Engineer: How does an antibody grip a surface where proline-rich loops, poor in hydrogen-bond donors, lie beside helices mixing greasy and charged side chains? That is the problem posed by this DUF2249 domain-containing protein from Betaproteobacteria.

The target is: MSPRDLRGLVPPEPMEIILDDVDNGSSGQQLTYVLPHFPGPLIPLLQQRKVSFDSEMLPDMSGVVLKLVLP

The starting Fv is: VH: EVQLVESGGGLVKPGGSLRLSCAASGFTFSDYYMHWVRQTPEKRLEWVATINKDGIYTYFPDSVKGRFTISRDNAKNSLYLQMNSLRAEDTAVYYCARENNSDDLKGDMGLDVWGQGTTVTVSS VL: DIVMTQTPLSLSVTPGQPASISCKSSQRVSKKDLPTYLNWYLQKPGQSPQLLIYYASNRFSGVPDRFSGSGSGTDFTLKISRVEAEDVGVYYCMQTFHTPYTFGGGTKVEIK

Predicted starting complex, target first:
């Protein structure tokens, strides 16, 4: 499953998209995104929603892969 | 002193081209998204273009998409707007403006620095 | 496109009296837990626009506290508690939630 690349979108669109997907998604659903950097502002909002997440740097250091699992 | 100074405005015929420049000083230019906003003779404000910090991503409304190009040279603290295929409705004062935003995710906290503007007149 | 509608188009105010300017958006300019992407600008005669309010209610640095912004969803208000001569000009709201970014049509404030 290929990640959804959000790096070309004007802020705050990436956060809007991720929160919409989380709020409208199914329990246990996995979501994967590419972002320009670690999404610090998003983390408290994911925690409030009890979403599990993991991130890792792209090999070329151009961004991060964010993986979510919905509760 | 944080400052933006536009230049390059003038009179041009329909179908012509013009290149605007914006010189930045007093701040770390490469840390900021930059914009062009124009003000029509009727005093309406219209967003024209946005460019991200490193110049890789650019954004335009449909009214200018394909005709205008925004670019930046961070080594020269300079922002540019290339305007091609100009029309009478492009007549306006063009401002460069700095976005008050240090985070690529949270988005705009207002345009906190504006230049004085440069006038573009498109007329036969 | 999100259409921004300002009312009134012009306003004549006795010095020291309050003023209130409405801005309505055709769509929400916010999402739950994100800021409200609504800004206010003043353009004084012969000057460039200057930022007054961002995120609907946050005063920009150096803006007098007689200016306040409020509202949510699609309905926004700028209030000036006591209008002064230096407040004369045209006030614009702007949304930056979705491209294309759009401004209201402006509200001209004059001293009576």
């Amino acid at each position: 499953m290929s990640p959804r690349d959000l790096r070309g979108l004007v802020p705050p669109e990436p956060m809007e998209i991720i929160l919409d997907d989380v709020d409208n998604g199914s329990s246990g659903q996995q979501l994967t995104y590419v972002l320009p950097h670690f999404p610090g502002p998003l983390i408290p909002l994911l925690q409030q929603r009890k979403v599990s997440f993991d991130s890792e740097m792209l090999p070329d250091m151009s961004g991060v892969v964010l993986k979510l699992v919905l509760p | 002193e944080v400052q933006l100074v536009e230049s390059g405005g003038g009179l041009v015929k329909p179908g012509g081209s013009l290149r605007l420049s914006c010189a930045a000083s007093g701040f770390t230019f490469s840390d900021y998204y930059m914009h062009w906003v124009r003000q029509t003779p009727e005093k309406r404000l219209e967003w024209v273009a946005t460019i991200n910090k490193d110049g890789i991503y650019t954004y335009f409304p449909d009214s200018v998409k394909g005709r205008f190009t925004i670019s930046r040279d961070n080594a020269k603290n300079s922002l540019y707007l290339q305007m091609n295929s100009l029309r009478a409705e492009d007549t306006a004062v063009y401002y460069c403006a700095r976005e008050n935003n240090s985070d690529d995710l949270k988005g705009d906290m207002g345009l906190d620095v504006w230049g004085q503007g440069t006038t573009v007149t498109v007329s036969s | 496109d999100i259409v921004m509608t300002q009312t009134p188009l012009s306003l004549s105010v006795t010095p020291g009296q309050p003023a209130s300017i409405s801005c309505k958006s055709s769509q929400r300019v916010s999402k739950k837990d994100l800021p409200t992407y609504l800004n206010w600008y003043l353009q004084k005669p012969g000057q460039s626009p200057q930022l007054l309010i961002y995120y609907a209610s946050n005063r920009f640095s150096g803006v007098p506290d007689r200016f306040s912004g409020s509202g949510s969803g699609t309905d926004f208000t700028l209030k000036i508690s006591r209008v002064e001569a230096e407040d004369v000009g045209v006030y614009y709201c702007m949304q930056t939630f979705h491209t294309p970014y759009t401004f209201g049509g402006g509200t001209k404030v004059e001293i009576k």

Analyst: All structures and outcomes here are computed, with nothing measured at the bench. Numbering runs sequentially along each chain, not by an antibody scheme. Binder residues carry VH or VL; the rest are the target's. Each round is compared with the parent sequence, the best design so far.

Engineer: What does serine in place of VH Gly107, in CDR-H3, do?

Analyst: Computed binding goes down. Glycine grazes Pro11 and Pro12, while serine finds no lasting contact, although VL Tyr101 now reaches Val10 and the Pro11 backbone. The loop may need glycine's smallness or flexibility.

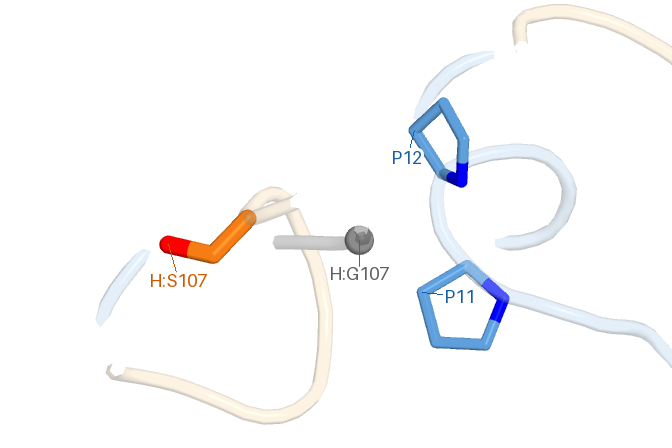
Serine (orange) in place of VH Gly107 (gray), with the target's Pro11 and Pro12 (blue). Only one of the repeated predictions is pictured each time, with dashes for its possible hydrogen bonds; the text goes by what most predictions agree on, which may be fewer bonds.

Engineer: And phenylalanine in place of VH Asp104, in the same loop?

Analyst: It is predicted to bind more weakly. Aspartate rests against His37; the ring adds Arg7, Pro14, Leu35 and Pro36. However, VL Lys31 loses its salt bridge to Asp23, which may offset the extra packing.

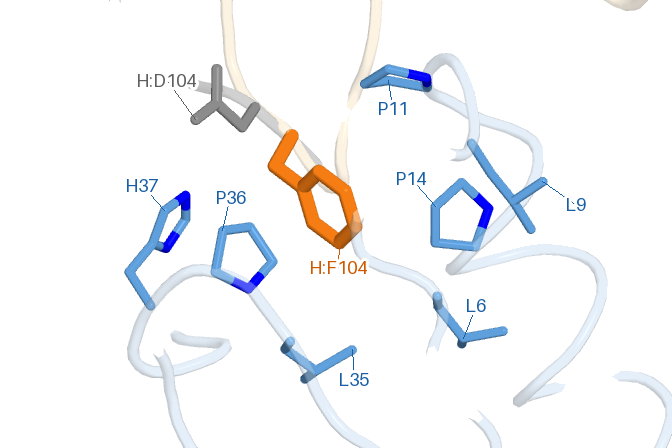
Phenylalanine in place of VH Asp104, with Pro14, Leu35, Pro36 and His37.

Engineer: What about leucine in place of VH Tyr59, in CDR-H2?

Analyst: Computed binding goes down sharply. Tyrosine lies against Leu9 and Val10. With leucine, the modelled complex is too uncertain for its contacts to explain the drop.

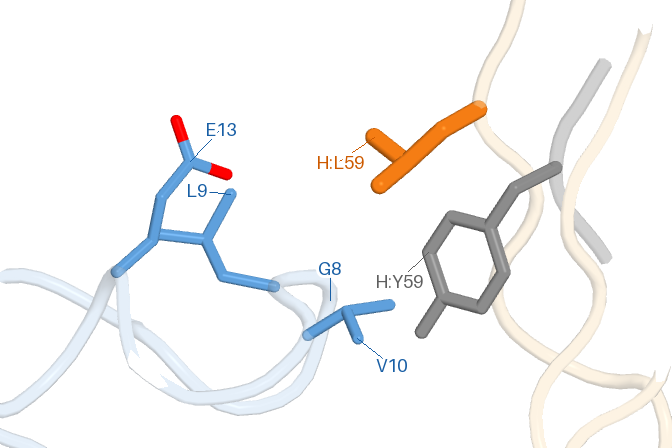
Leucine in place of VH Tyr59, with Gly8, Leu9 and Val10.

Engineer: Phenylalanine in place of VH Leu105, in CDR-H3?

Analyst: This is predicted to bind more tightly and becomes the parent sequence. Leucine touches Pro14, Met15, His37 and Pro39. Phenylalanine gives up Pro14 but adds Leu35, Pro36, Phe38 and Pro41, suggesting that a broad ring better fills this largely nonpolar patch.

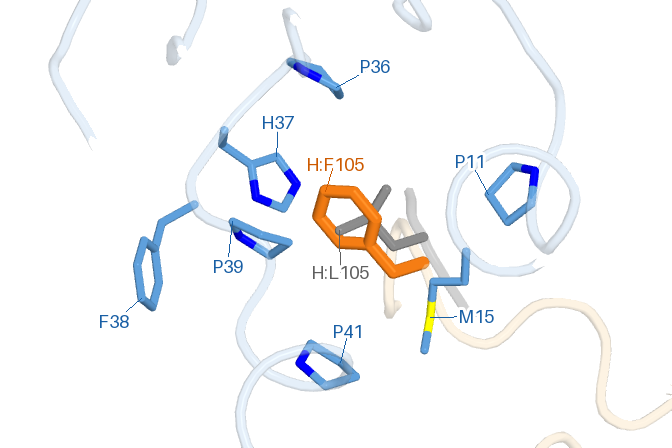
Phenylalanine in place of VH Leu105, with Met15, His37, Phe38 and Pro39.

Engineer: How does glycine in place of VL Asp33, in CDR-L1, fare?

Analyst: It is predicted to bind worse. Aspartate meets Leu45 and forms a salt bridge with Arg49, whereas glycine only brushes Leu45. A new backbone hydrogen bond from VL Lys32 to Arg49 apparently cannot replace the charge pair.

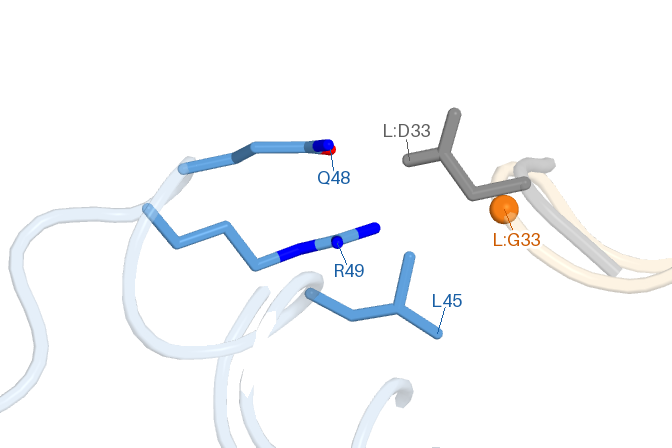
Glycine in place of VL Asp33, with Leu45, Gln48 and Arg49.

Engineer: Valine in place of VH Tyr33, in CDR-H1?

Analyst: Computed binding goes down. Tyrosine sits against Pro11, a favorable pairing of rings, and valine seems too short to reach. VH Phe105 also loses touch with Phe38.

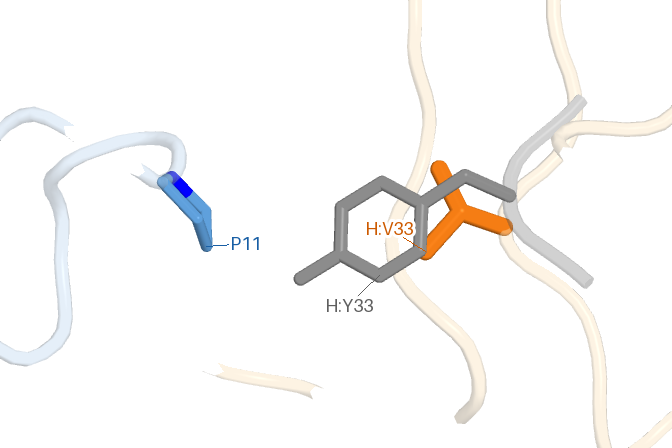
Valine in place of VH Tyr33, with Pro11.

Engineer: What happens with methionine in place of VH Asp104?

Analyst: The design is predicted to bind much more weakly. In this parent sequence, aspartate hydrogen-bonds to His37. Methionine touches Pro36 and His37 without that bond. Taken with the phenylalanine round here, this suggests that polarity matters more than bulk.

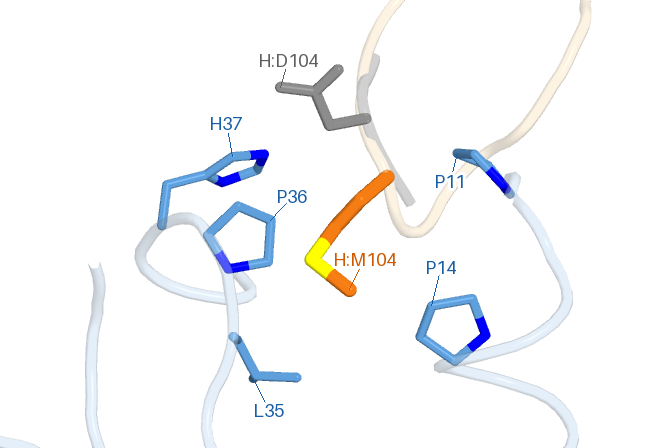
Methionine in place of VH Asp104, with Pro36 and His37.

Engineer: And arginine in place of VL Lys31, in CDR-L1?

Analyst: Computed binding goes up, and the substitution is kept. Arginine retains lysine's packing against Glu16, Leu19 and Asp20 and its salt bridges to Asp20 and Asp23, and adds a hydrogen bond to the Leu19 backbone. VL Arg28 also pairs with Glu16. The gains seem to outweigh having both the new arginine and VL Lys32 near the positive Arg49.

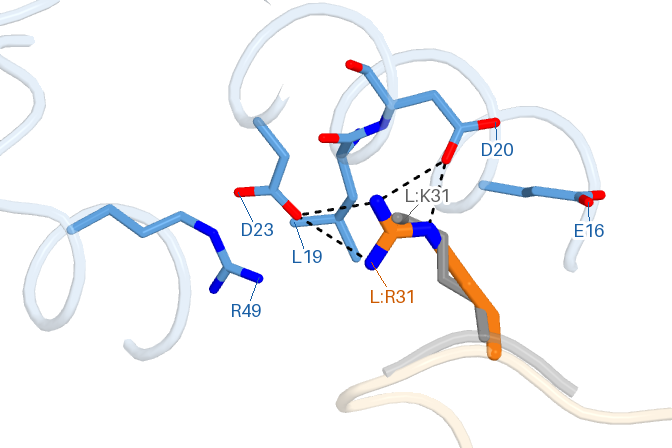
Arginine in place of VL Lys31, with Glu16, Leu19, Asp20, Asp23 and Arg49.

Engineer: Aspartate in place of VH Tyr57, in CDR-H2?

Analyst: Computed binding is about the same, so the parent sequence stays. Tyrosine touches Arg7 and Gly8; aspartate keeps only Gly8, and the VL Arg28 bridge to Glu16 disappears. Neither lost contact appears essential.

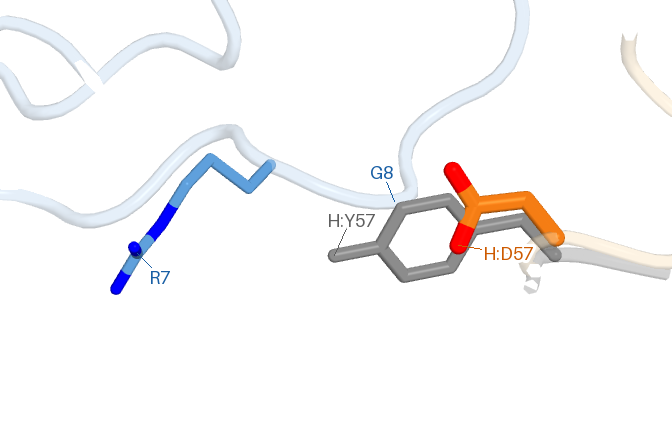
Aspartate in place of VH Tyr57, with Arg7 and Gly8.

Engineer: What of isoleucine in place of VL Leu34, in CDR-L1?

Analyst: It is predicted to bind worse. Leucine nestles against Met15, Glu16 and Leu19 on a helix, while isoleucine touches Pro12 instead. Branching nearer the backbone probably spoils the fit.

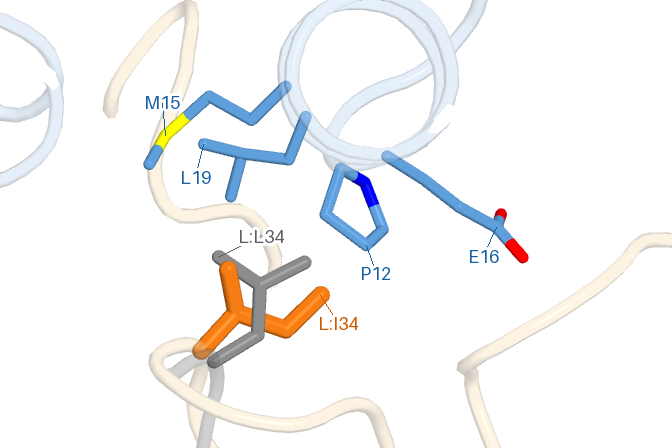
Isoleucine in place of VL Leu34, with Pro12, Met15, Glu16 and Leu19.

Engineer: Methionine in place of VH Gly107?

Analyst: Computed binding goes down steeply. Glycine's light touch on Pro11 and Pro12 gives way to no stable contact. VL Tyr101 gains a hydrogen bond to the Pro11 backbone, but VH Phe105 loses Pro36 and Phe38. As with serine, a side chain here may distort the loop.

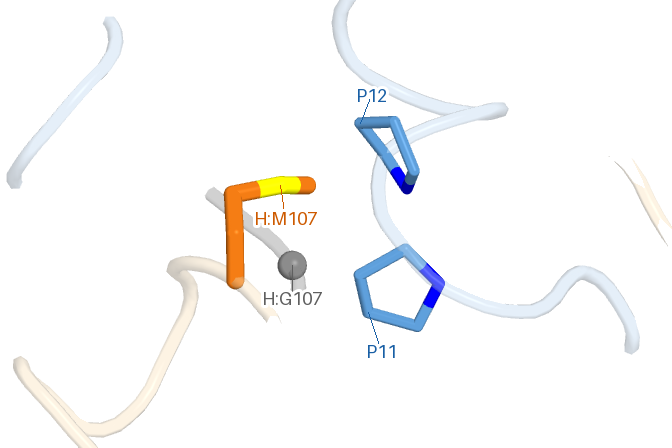
Methionine in place of VH Gly107, with Pro11 and Pro12.

Engineer: And methionine in place of VH Asp103, in CDR-H3?

Analyst: That is predicted to bind more weakly. Aspartate only skims Pro11 and Pro41, and methionine holds nothing consistently. The VL Arg28 bridge goes, but it went earlier without cost, so the contacts leave this unexplained.

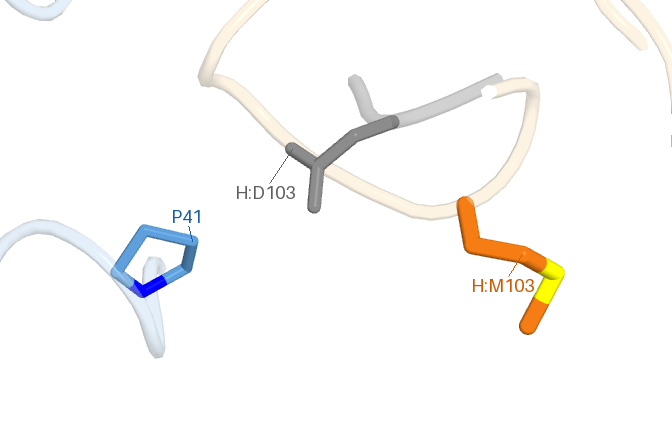
Methionine in place of VH Asp103, with Pro41.

Engineer: How about leucine in place of VL Arg31?

Analyst: It is predicted to bind far worse. Leucine touches only Glu16, giving up the salt bridges to Asp20 and Asp23 and the hydrogen bond to Leu19. This acidic stretch appears to favor a long, positive side chain.

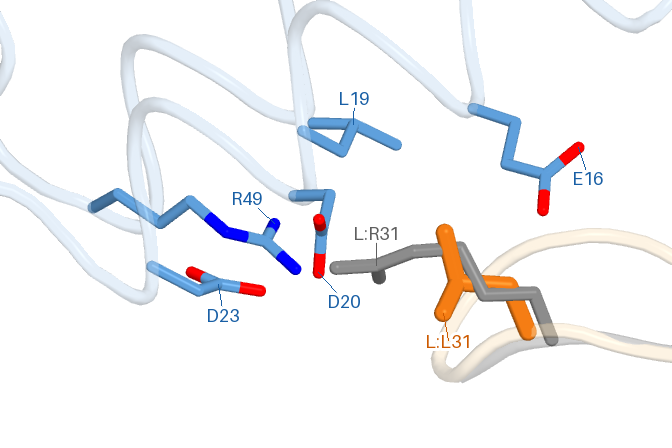
Leucine in place of VL Arg31, with Glu16, Leu19, Asp20 and Asp23.

Engineer: Proline in place of VL Arg31?

Analyst: Computed binding goes down. Proline keeps none of arginine's contacts, VL Asp33 leaves Leu45 and nears the like-charged Asp23, and the VL Arg28 bridge breaks. VL Lys32 now pairs with Asp23, which may soften the loss.

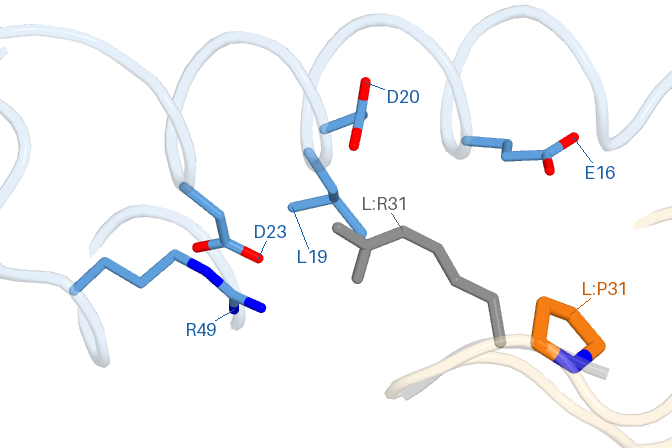
Proline in place of VL Arg31, with Glu16, Leu19, Asp20 and Asp23.

Engineer: What does lysine in place of VL Arg28, in CDR-L1, do?

Analyst: Computed binding is essentially unchanged, and the parent sequence stands. Lysine drops arginine's salt bridge to Glu16 and finds no other partner, again suggesting that this bridge adds little.

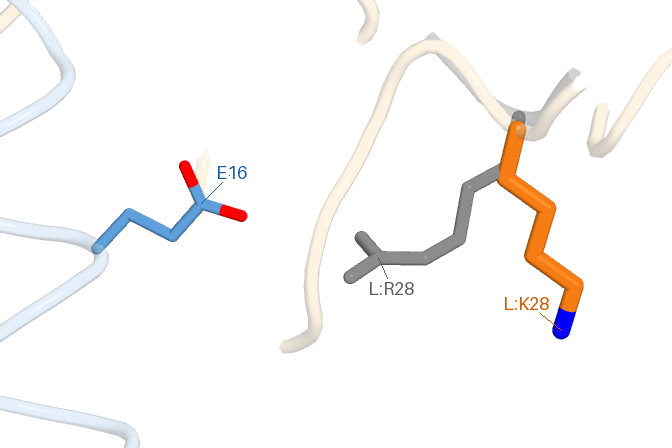
Lysine in place of VL Arg28, with Glu16.

Engineer: Leucine in place of VH Lys106, in CDR-H3?

Analyst: The design is predicted to bind better and becomes the parent sequence. Both side chains lean on Pro41, and the VL Arg28 bridge is lost, so the contacts show no clear cause. A compact, uncharged side chain may suit the proline better.

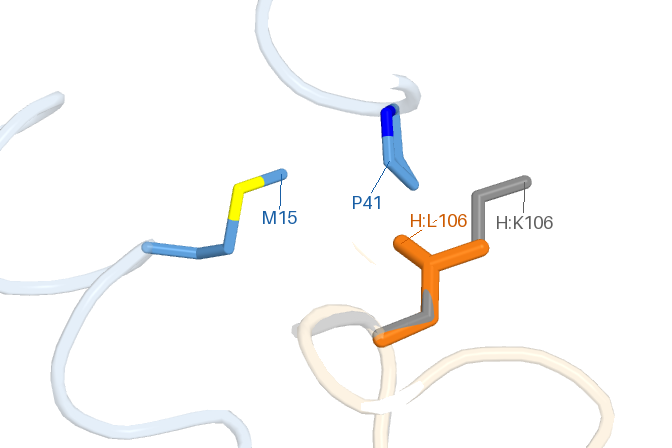
Leucine in place of VH Lys106, with Met15 and Pro41.

Engineer: And glutamine in place of VH Tyr59?

Analyst: It is predicted to bind more weakly. Tyrosine now covers Gly8 and Val10 and hydrogen-bonds to the Gly8 backbone; glutamine keeps only Val10. Given the leucine round here, the ring and its hydroxyl seem hard to replace.

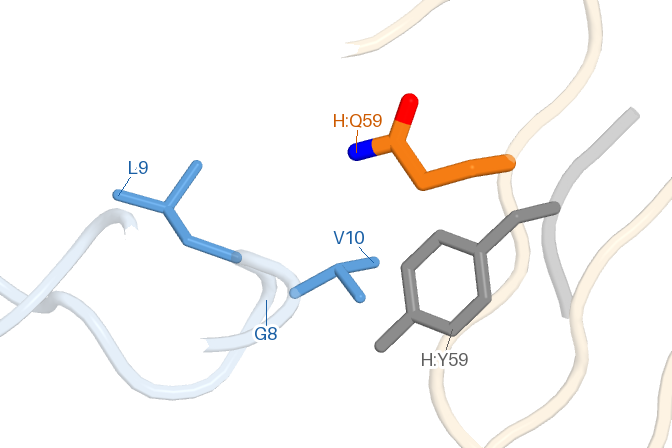
Glutamine in place of VH Tyr59, with Gly8, Leu9 and Val10.

Engineer: Phenylalanine in place of VH Leu106?

Analyst: Computed binding goes down. The ring keeps leucine's contact with Pro41 and adds Met15, so lost packing is not the explanation. It may be too bulky beside VH Phe105.

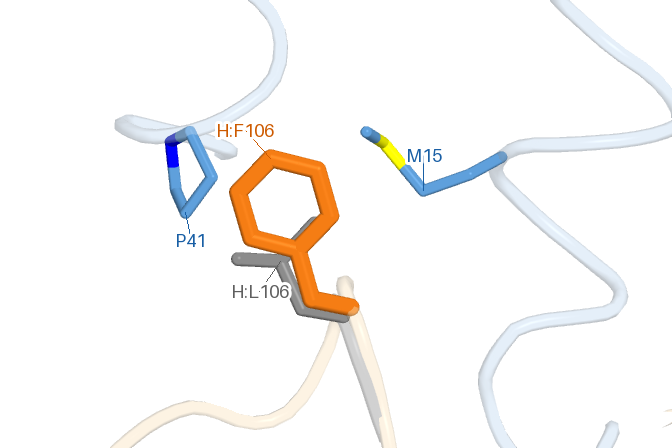
Phenylalanine in place of VH Leu106, with Met15 and Pro41.

Engineer: Which design comes out best overall?

Analyst: The one with phenylalanine in place of VH Leu105, leucine in place of VH Lys106 and arginine in place of VL Lys31. It is predicted to bind far more tightly than the start, with a confidently modelled interface.

Its sequence is: VH: EVQLVESGGGLVKPGGSLRLSCAASGFTFSDYYMHWVRQTPEKRLEWVATINKDGIYTYFPDSVKGRFTISRDNAKNSLYLQMNSLRAEDTAVYYCARENNSDDFLGDMGLDVWGQGTTVTVSS VL: DIVMTQTPLSLSVTPGQPASISCKSSQRVSRKDLPTYLNWYLQKPGQSPQLLIYYASNRFSGVPDRFSGSGSGTDFTLKISRVEAEDVGVYYCMQTFHTPYTFGGGTKVEIK

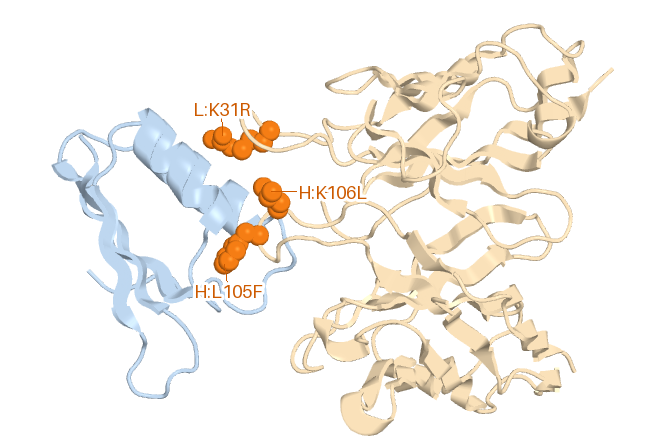
The final complex, with the target pale blue, the binder pale orange and the substituted side chains as orange spheres.

Engineer: So what does this target want from a binder?

Analyst: The predictions favor an aromatic ring at VH 105 against Met15 and the stretch from Leu35 to Pro41, with leucine at VH 106. Around these, they favor aspartate at VH 104 to hydrogen-bond with His37, glycine at VH 107 and, for unclear reasons, aspartate at VH 103. Tyrosines at VH 33 and VH 59 cover the loop from Gly8 to Pro11. Facing the helices, the preference is for arginine at VL 31 against Asp20 and Asp23, aspartate at VL 33 against Arg49, and leucine at VL 34.

VH 57 and VL 28 each tolerate the substitution tried. The predictions argue against trading salt bridges at VL 31 or VL 33 for neutral residues, making VH 103 or VH 104 greasy, shrinking VH Tyr33 or VH Tyr59, and enlarging VH Leu106 or VH Gly107. Touching more of the target does not by itself raise computed binding.